# A helical minibinder on a bacterial transposase

The starting design is a helical minibinder of 82 residues, modelled against the sheet and an adjoining helix of a putative bacterial transposase. Every statement here about structure or binding rests on computation, with no experimental measurement behind it.

Target sequence: MAKRTRHATYNTNYHLVWCPKFRRPVLAGDVGKRLAELLPEYVRALDGEVIDLVVQPDHVHLFASFPPDLAISQIVYRLKGASARQLRKEFPHLKSRLPSLWTRSYYVGTAGNVSAATIQRYIDAQKGR

Starting binder sequence: QERSLSEEDLKELAKLLNRMNALMSKIYEKKGASSPKFKKIFSLKTKLISALLEIADSGDGGDNEEFFRDFDRELRDIEKSQ

Predicted complex (target, then binder):
């Protein structure tokens, strides 16, 4: 009997942006350098590929490709969780001075259209608690 | 003089981001992410999103018309480059 043939699996490209808690500029210097080393490892562990990565003192831009079967919320959850655990372990001031490393929110962009409402929601989320 | 992003500003920003997204998608499909043109557009998009974070912090967008025009010009220059 004939087997179904599967031919195409499309990765999805995401532009992810997120910030430290209270948007504190804690990613300067050695912390940022270390984050730039860690994130590609975590992305590869999720079967993804880093396309480009920018770490700034108060936020992270990650452009990465992931298999289409991974939910973006799970990707972000794992990247934030793994990086927070490791960075707080290596840099104790991130543990003693912040209740958590990252905000809960993030920006995600794909190849799709962006509306004015989506941009406003992102801006409003950055004013958060 | 304090201003937030107007509805007109949000529409211009959306148009600019959508153009960047469309160009990146087209280039990626044909040449992949290693393309210098793709990387230049990503860098420009990164700068734009970083500026949004600054606006969110201050609540003051300043004079946004020239700001958006500068990004649009730079994007068009990248589009025309080799």
């Amino acid at each position: 009997m004939a087997k179904r043939t599967r031919h195409a699996t499309y990765n999805t490209n995401y532009h992810l942006v997120w910030c430290p808690k209270f948007r504190r500029p804690v990613l300067a210097g050695d912390v940022g350098k270390r984050l730039a080393e860690l994130l590609p490892e975590y992305v590869r562990a999720l079967d993804g590929e880093v396309i480009d990565l920018v770490v700034q003192p108060d936020h992270v831009h990650l452009f990465a490709s992931f298999p289409p079967d991974l939910a973006i919320s799970q990707i972000v959850y794992r990247l934030k969780g793994a990086s927070a655990r490791q960075l707080r372990k290596e840099f104790p001031h991130l543990k003693s001075r912040l209740p958590s490393l990252w905000t809960r929110s993030y920006y995600v962009g794909t190849a799709g259209n962006v509306s004015a409402a989506t941009i406003q929601r992102y801006i409003d989320a950055q004013k958060g608690r | 003089q304090e201003r937030s992003l107007s509805e007109e500003d949000l529409k211009e920003l959306a148009k600019l981001l959508n153009r960047m997204n469309a160009l990146m998608s087209k280039i990626y499909e044909k040449k992949g992410a290693s393309s210098p043109k793709f990387k230049k557009i990503f860098s420009l998009k990164t700068k734009l999103i970083s500026a949004l974070l600054e606006i969110a912090d201050s609540g003051d967008g300043g004079d946004n018309e020239e700001f958006f025009r500068d990004f649009d010009r730079e994007l068009r220059d990248i589009e025309k480059s080799q």

Binder helix 1 follows the target loop around G112 and V114, sets L10, L13 and L17 against target I119, and reaches target N13 with Y28. Binder helix 2 crosses the target sheet, where F38 and F42 meet target F63 and S50 hydrogen bonds to target H59 and H61. Farther along, binder L53 rests against target Y122 and Q126.

Substitutions always refer to the binder. Each trial is built on, and compared with, the best design so far, called the current lead.

## The two contact helices

Trial 1 makes L13->Y/K45->R/T46->Q/I49->L. Binder L13 touches target I119, K45 touches target H15, T46 lies on target V54 and H61, and I49 meets target V17, H61 and Y107. The variant ranks level with the starting design, which remains the current lead. R45 and Q46 keep the old partners, while Y13 and L49 only graze the target. Small gains along the target loop may offset the looser fit.

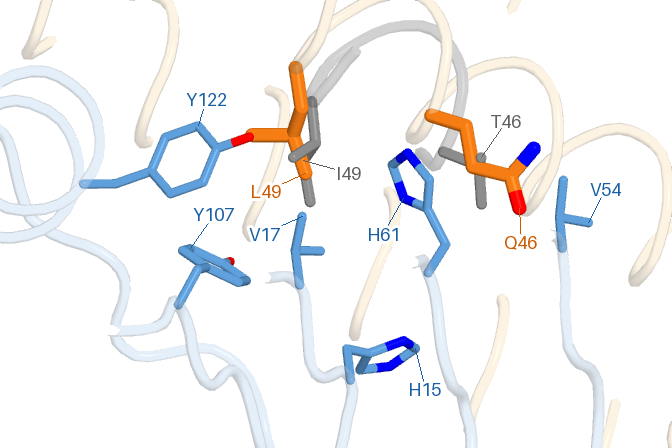
I49->L and T46->Q near target V17, V54, H61 and Y107, with old side chains gray, new ones orange and target residues blue. In every panel, a dashed line is a polar contact in that particular model; only those that persist from model to model count as bonds in the text.

Trial 2 tries A14->V/L17->R/N21->V/F42->Y. Binder A14 skims target V114 to A116, L17 contacts target I119, and N21 hydrogen bonds to the backbone of target G112. F42 sits among target H15, D52 and F63. This design ranks lower, and its placement is too uncertain for new contacts to be read. Putting charged arginine against a hydrophobic residue is one plausible cost, but any of the substitutions could contribute.

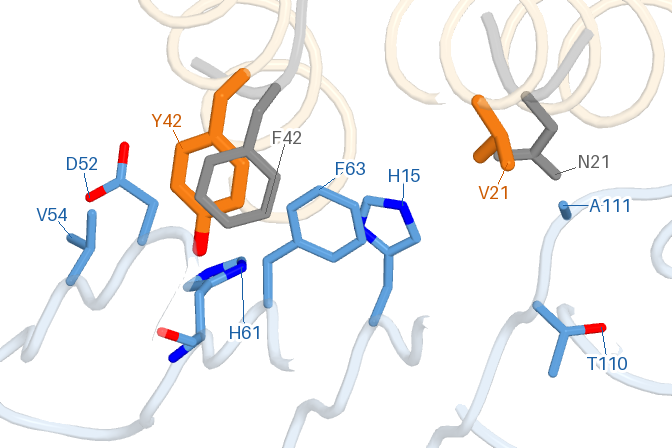
F42->Y and N21->V with target H15, D52, F63, T110 and A111.

In trial 3, K11->A/K45->F replaces a lysine that brushes target A116 and another that lies against target H15. The ranking is essentially unchanged, so neither is kept. F45 spreads over target H15, H61 and Y107, but binder F42, T46 and I49 lose their respective contacts with those same residues. The ring seems to take over surface that its neighbors already cover.

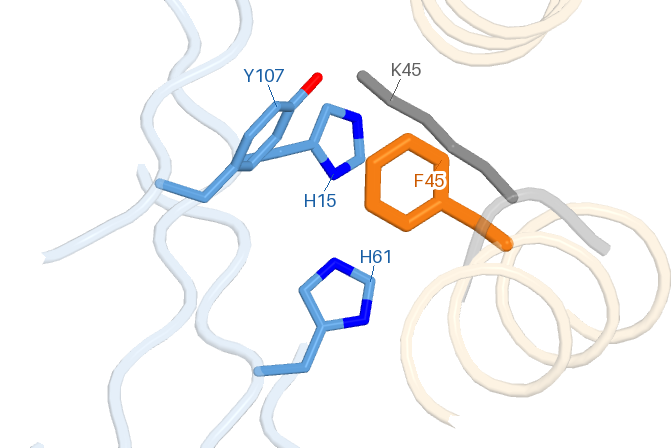
K45->F beside target H15, H61 and Y107.

Trial 4 pairs Y28->A/E54->L. Binder Y28 rests on target N13, and E54 has only a glancing contact with target R23. The pair is predicted to diminish binding, and no reliable bound arrangement emerges. Losing the aromatic ring could loosen the end of helix 1, and losing the acid could remove an attraction to arginine. The trial cannot separate these possibilities.

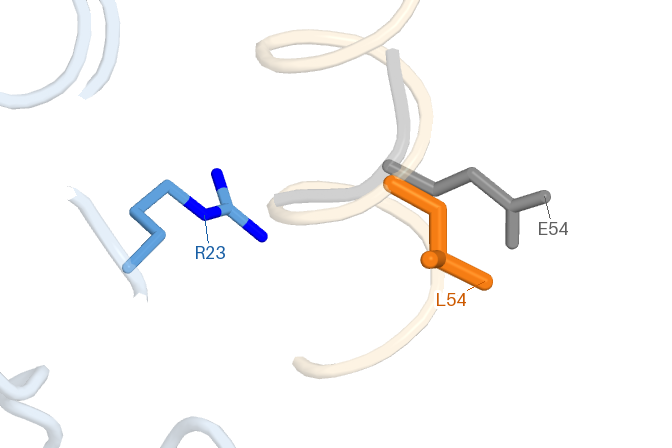
E54->L near target R23.

Trial 5 introduces N18->S/F38->M. Binder N18 touches target N113 and V114 and hydrogen bonds to the V114 backbone, while F38 covers target I51 and F63. The result scores on a par with the current lead and is set aside. Serine preserves the backbone hydrogen bond, and methionine still reaches target F63, though not I51. Keeping the basic chemistry at each site may be enough.

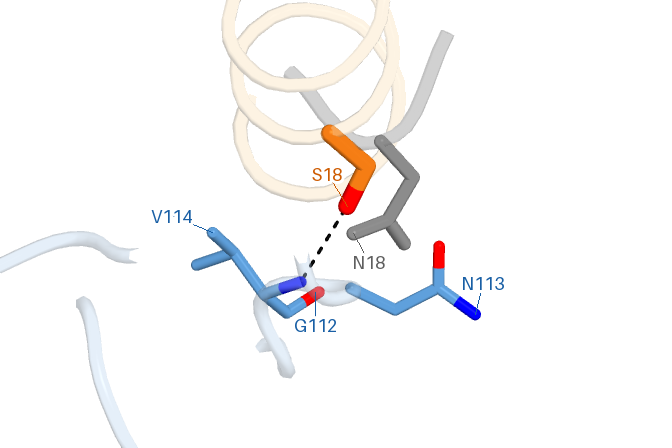
N18->S beside target G112, N113 and V114.

## The outer helix and the histidine patch

Trial 6 makes the single substitution R73->K in binder helix 3, where the arginine has no lasting contact with the target. It ranks alongside the current lead and is not retained. Lysine also stays clear of the target, and a swap that preserves charge away from the interface would be expected to matter little.

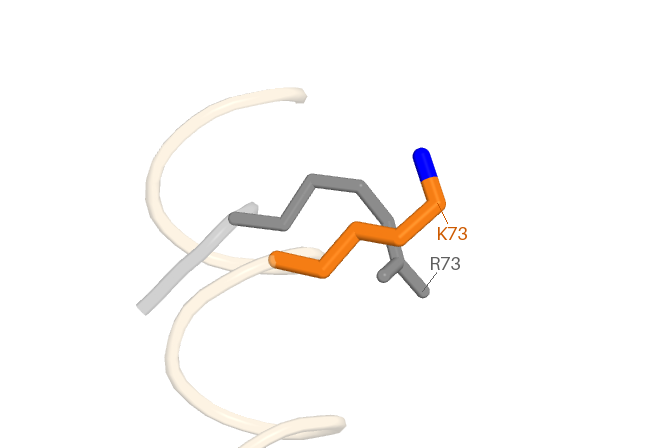
R73->K, with no target residue near enough to be drawn.

Trial 7 combines L13->Y/S50->P, changing the leucine against target I119 and the serine that hydrogen bonds to target H59 and H61. Predicted binding holds steady, and the current lead stays. Y13 again only skims target I119, while proline leans on both histidines without hydrogen bonding. Proline usually strains a helix, and the contacts do not show why it is tolerated here.

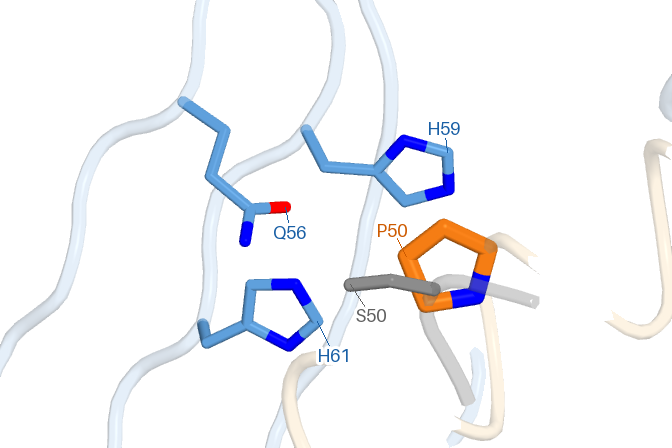
S50->P with target Q56, H59 and H61.

Trial 8 tests K11->E/S50->D. Binder K11 lies at the fringe of target A116, and S50 bonds to target H59 and H61. The design scores above the current lead and replaces it. E11 remains peripheral, and D50 keeps the hydrogen bonds to both histidines. A carboxylate is a strong acceptor and may suit them better than a hydroxyl does. The charge reversal at position 11 could also contribute, since neither substitution is tested alone.

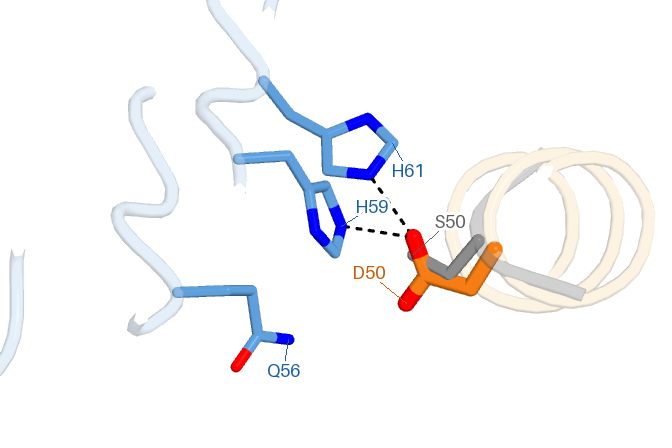
S50->D with target Q56, H59 and H61.

Trial 9 applies I49->L alone, at the isoleucine touching target V17, H61 and Y107. The ranking shows no clear shift, so isoleucine stays. Leucine contacts target H61 and Y122, and a backbone hydrogen bond links it to Y122. Meanwhile binder L53 loses target R23 and H59 and gains I123, which suggests that contacts are redistributed with little net benefit.

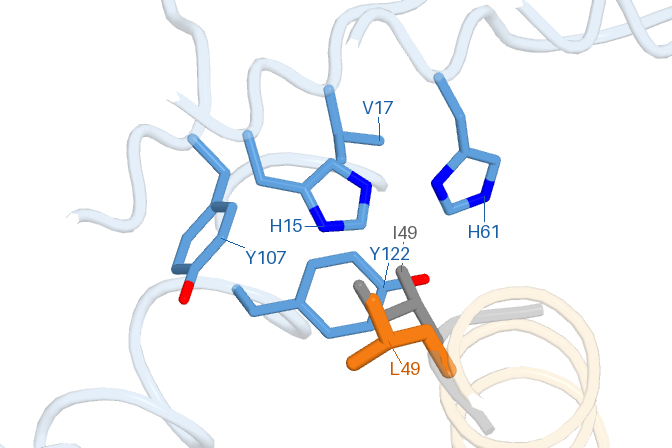
I49->L among target H15, V17, H61, Y107 and Y122.

## The target sheet and its neighboring loop

Trial 10 brings N21->L/S25->N/F38->L/T46->V. In the current lead, binder N21 only brushes the target loop from T110 to V114, and S25 grazes target A111. F38 lies on target I51 and F63, and T46 on target H61. The combination is predicted to boost binding and becomes the current lead.

L21 now nestles against target F63 and T110, and N25 hydrogen bonds to target N13. L38 keeps the old partners, V46 reaches target V54 as well as H61, and binder Y28 gains a hydrogen bond to target E49. Hydrophobic side chains over the sheet, with polar partners at its edge, probably match this surface better, although the credit belongs to the group.

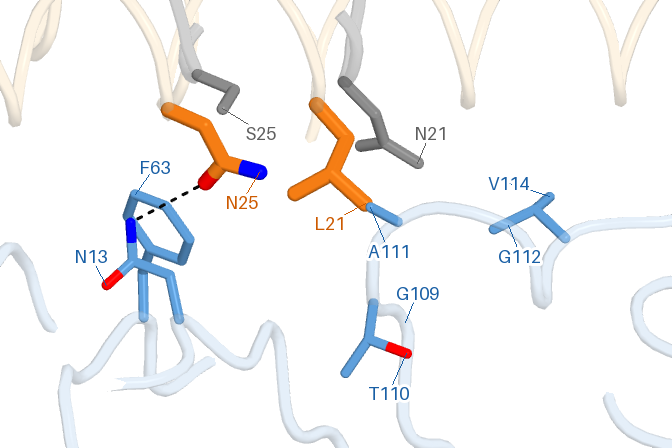
N21->L and S25->N with target N13, F63, T110 and A111.

## The target helix and the adjoining sheet

Trial 11 shortens an acid with E7->D, where the glutamate just reaches target A116. The variant scores about even with the current lead and is dropped. Aspartate makes no persistent target contact, suggesting that the original one contributes little.

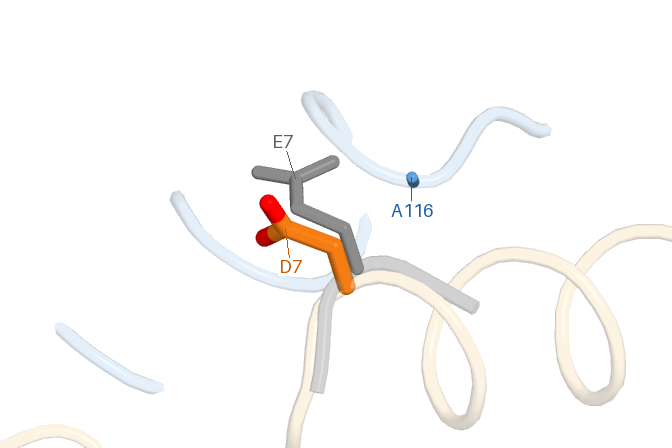
E7->D near target A116.

Trial 12 makes L10->K/L53->A. Binder L10 touches target A116, I119 and Q120, and binder L53 touches target H59, Y122 and Q126. The design ranks neither higher nor lower, and both leucines stay. K10 maintains contact with target A116 and I119, probably through its hydrocarbon stem, and hydrogen bonds to Q120. A53 retains only target Q126, but binder L52 and A56 pick up target Y122 and I123, which may compensate.

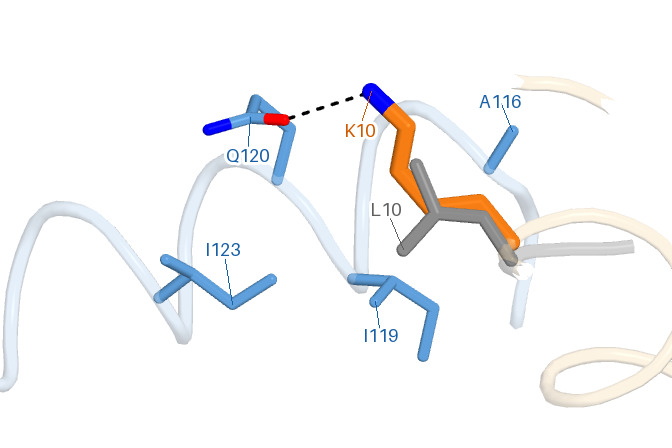
L10->K with target A116, I119, Q120 and I123.

Trial 13 returns to I49->L, now in a design carrying the trial 10 substitutions, where the isoleucine touches target H61 and Y122. This time it ranks higher and is carried forward. Leucine keeps both partners and adds the backbone hydrogen bond to target Y122, while binder K39 regains a salt bridge with target D52. L49 makes the same contacts as in trial 9, so these alone do not explain the gain. Its value appears to depend on the surrounding residues.

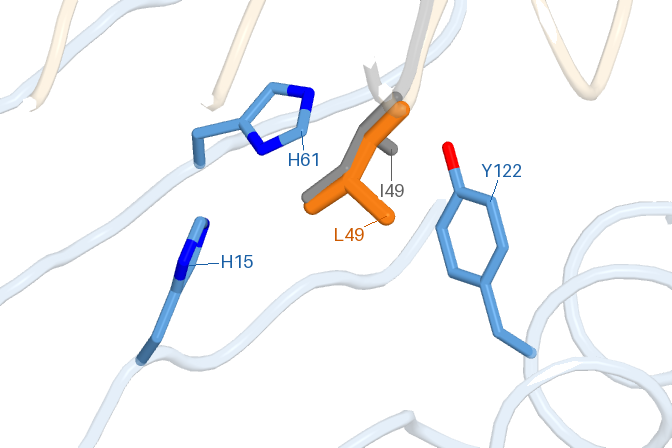
I49->L beside target H15, H61 and Y122.

Trial 14 tries F42->I/L49->Y. Binder F42 spans target H15, D52, V54, H61 and F63, and L49 sits against target H61 and Y122. The variant scores far below the current lead and is discarded. I42 holds only target D52 and F63, and binder L21 and L38 both lose F63. Y49 adds contacts with target H15 and Y107, including a hydrogen bond to Y107, so new contacts are no guarantee of a better design. Loss of the broad ring at 42 is a likely cause, though tyrosine at 49 may also disturb the fit.

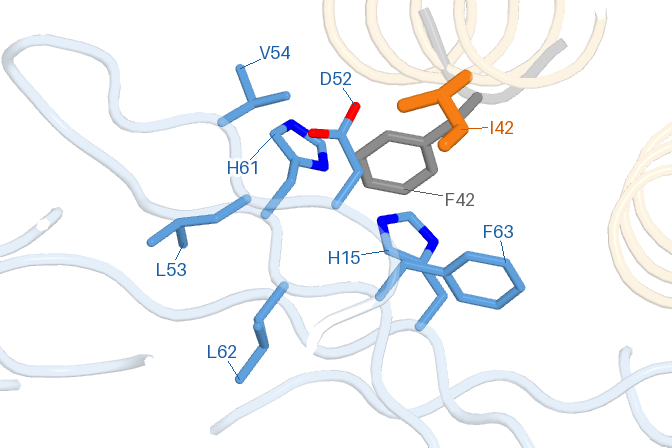
F42->I with target H15, D52, V54, H61 and F63.

Trial 15 combines K45->S/L53->I. Binder K45 lies against target H15 and hydrogen bonds to it, while binder L53 contacts target Y122, I123 and Q126. Predicted binding gets a boost, and this design takes over as the current lead. S45 only grazes the histidine, and I53 keeps the leucine's partners. Farther away, binder N18 gains hydrogen bonds to the backbone of target G112 and N113. The binder may settle differently, but those bonds also appear in trial 14, so the contacts leave the cause open.

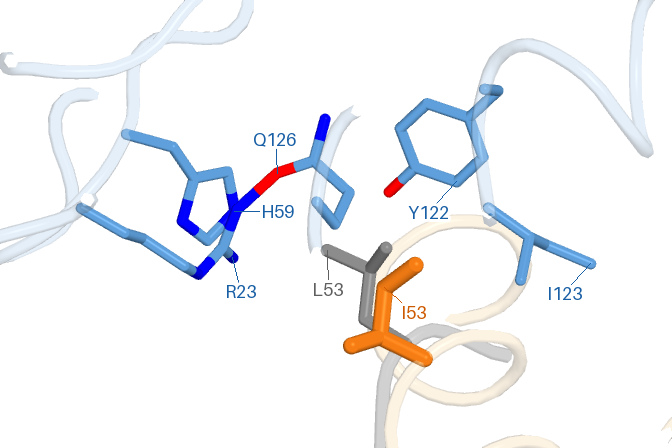
L53->I with target Y122, I123 and Q126.

Trial 16 makes E7->A/L13->Y/L49->A/I53->L. Binder E7 and L13 lightly touch target A116 and I119, respectively. L49 contacts target H61, Y107 and Y122, with its backbone hydrogen bond to Y122, and I53 meets target Y122, I123 and Q126. The design ranks lower and is not kept. A7 and Y13 make no lasting contact, A49 merely brushes target H61, and binder L53 holds only target I123. Binder D50 also loses its hydrogen bond to target H61. Alanine probably leaves the space at 49 underfilled, although the other substitutions may share the cost.

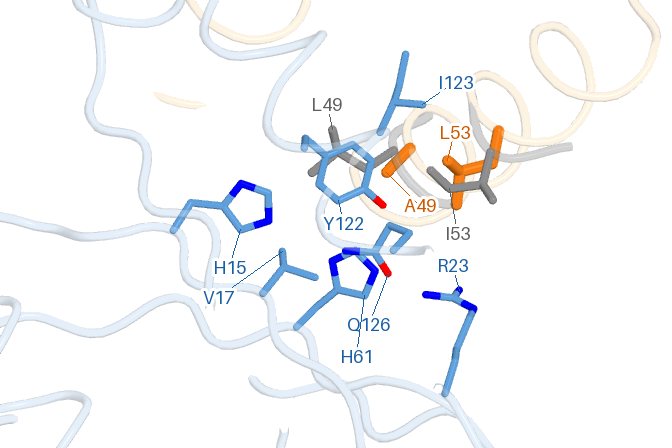
I53->L and L49->A with target H61, Y122, I123 and Q126.

Trial 17 tests E2->P/E7->Q. Binder E2 lies in a loop with no regular target contact, and E7 skirts target A116. The variant scores much like the current lead, which stands. P2 stays off the target and Q7 remains marginal, consistent with this end of the binder contributing little.

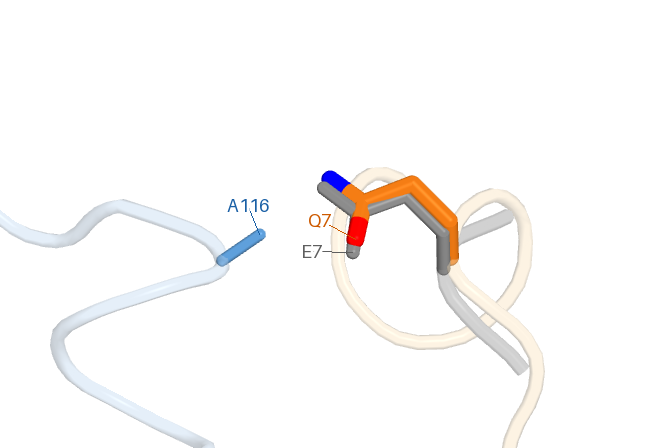
E7->Q near target A116.

## What this target wants from a binder

The best design comes from trial 15. It ranks far higher than the start and has a confidently predicted interface, carrying K11->E/N21->L/S25->N/F38->L/K45->S/T46->V/I49->L/S50->D/L53->I.

Final binder sequence: QERSLSEEDLEELAKLLNRMLALMNKIYEKKGASSPKLKKIFSLSVKLLDALIEIADSGDGGDNEEFFRDFDRELRDIEKSQ

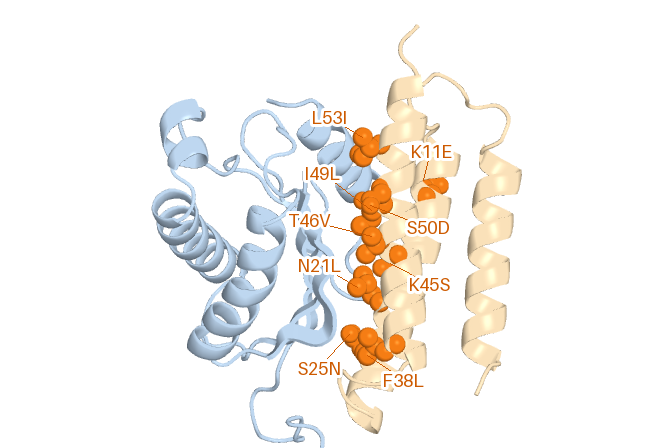
The whole final complex, with the target pale blue, the binder pale orange and side chains that differ from the start shown as orange spheres.

The predictions favor a hydrophobic face on binder helix 2. Phenylalanine at 42 spreads across the target sheet, flanked by leucine at 38 on target I51 and valine at 46 on target V54 and H61. A medium aliphatic side chain at 49, preferably leucine in this setting, bridges target H61, Y107 and Y122, and isoleucine at 53 meets the target helix. On binder helix 1, L10 and L17 cover target I119, while L21 lies along target G109 to A111.

Around this face, the predictions favor matched polar groups. Binder D50 hydrogen bonds to target Q56, H59 and H61, N18 to the target loop backbone, N25 to target N13, and Y28 to target E49. Binder K39 pairs with target D52. Position 45 needs no large side chain, and positions 2, 7 and 73 tolerate the swaps tried.

The changes to avoid are inferred from combined substitutions. The predictions disfavor designs that replace F42, strip the ring from Y28, put arginine at 17, or give position 49 a side chain as small as alanine or as bulky as tyrosine.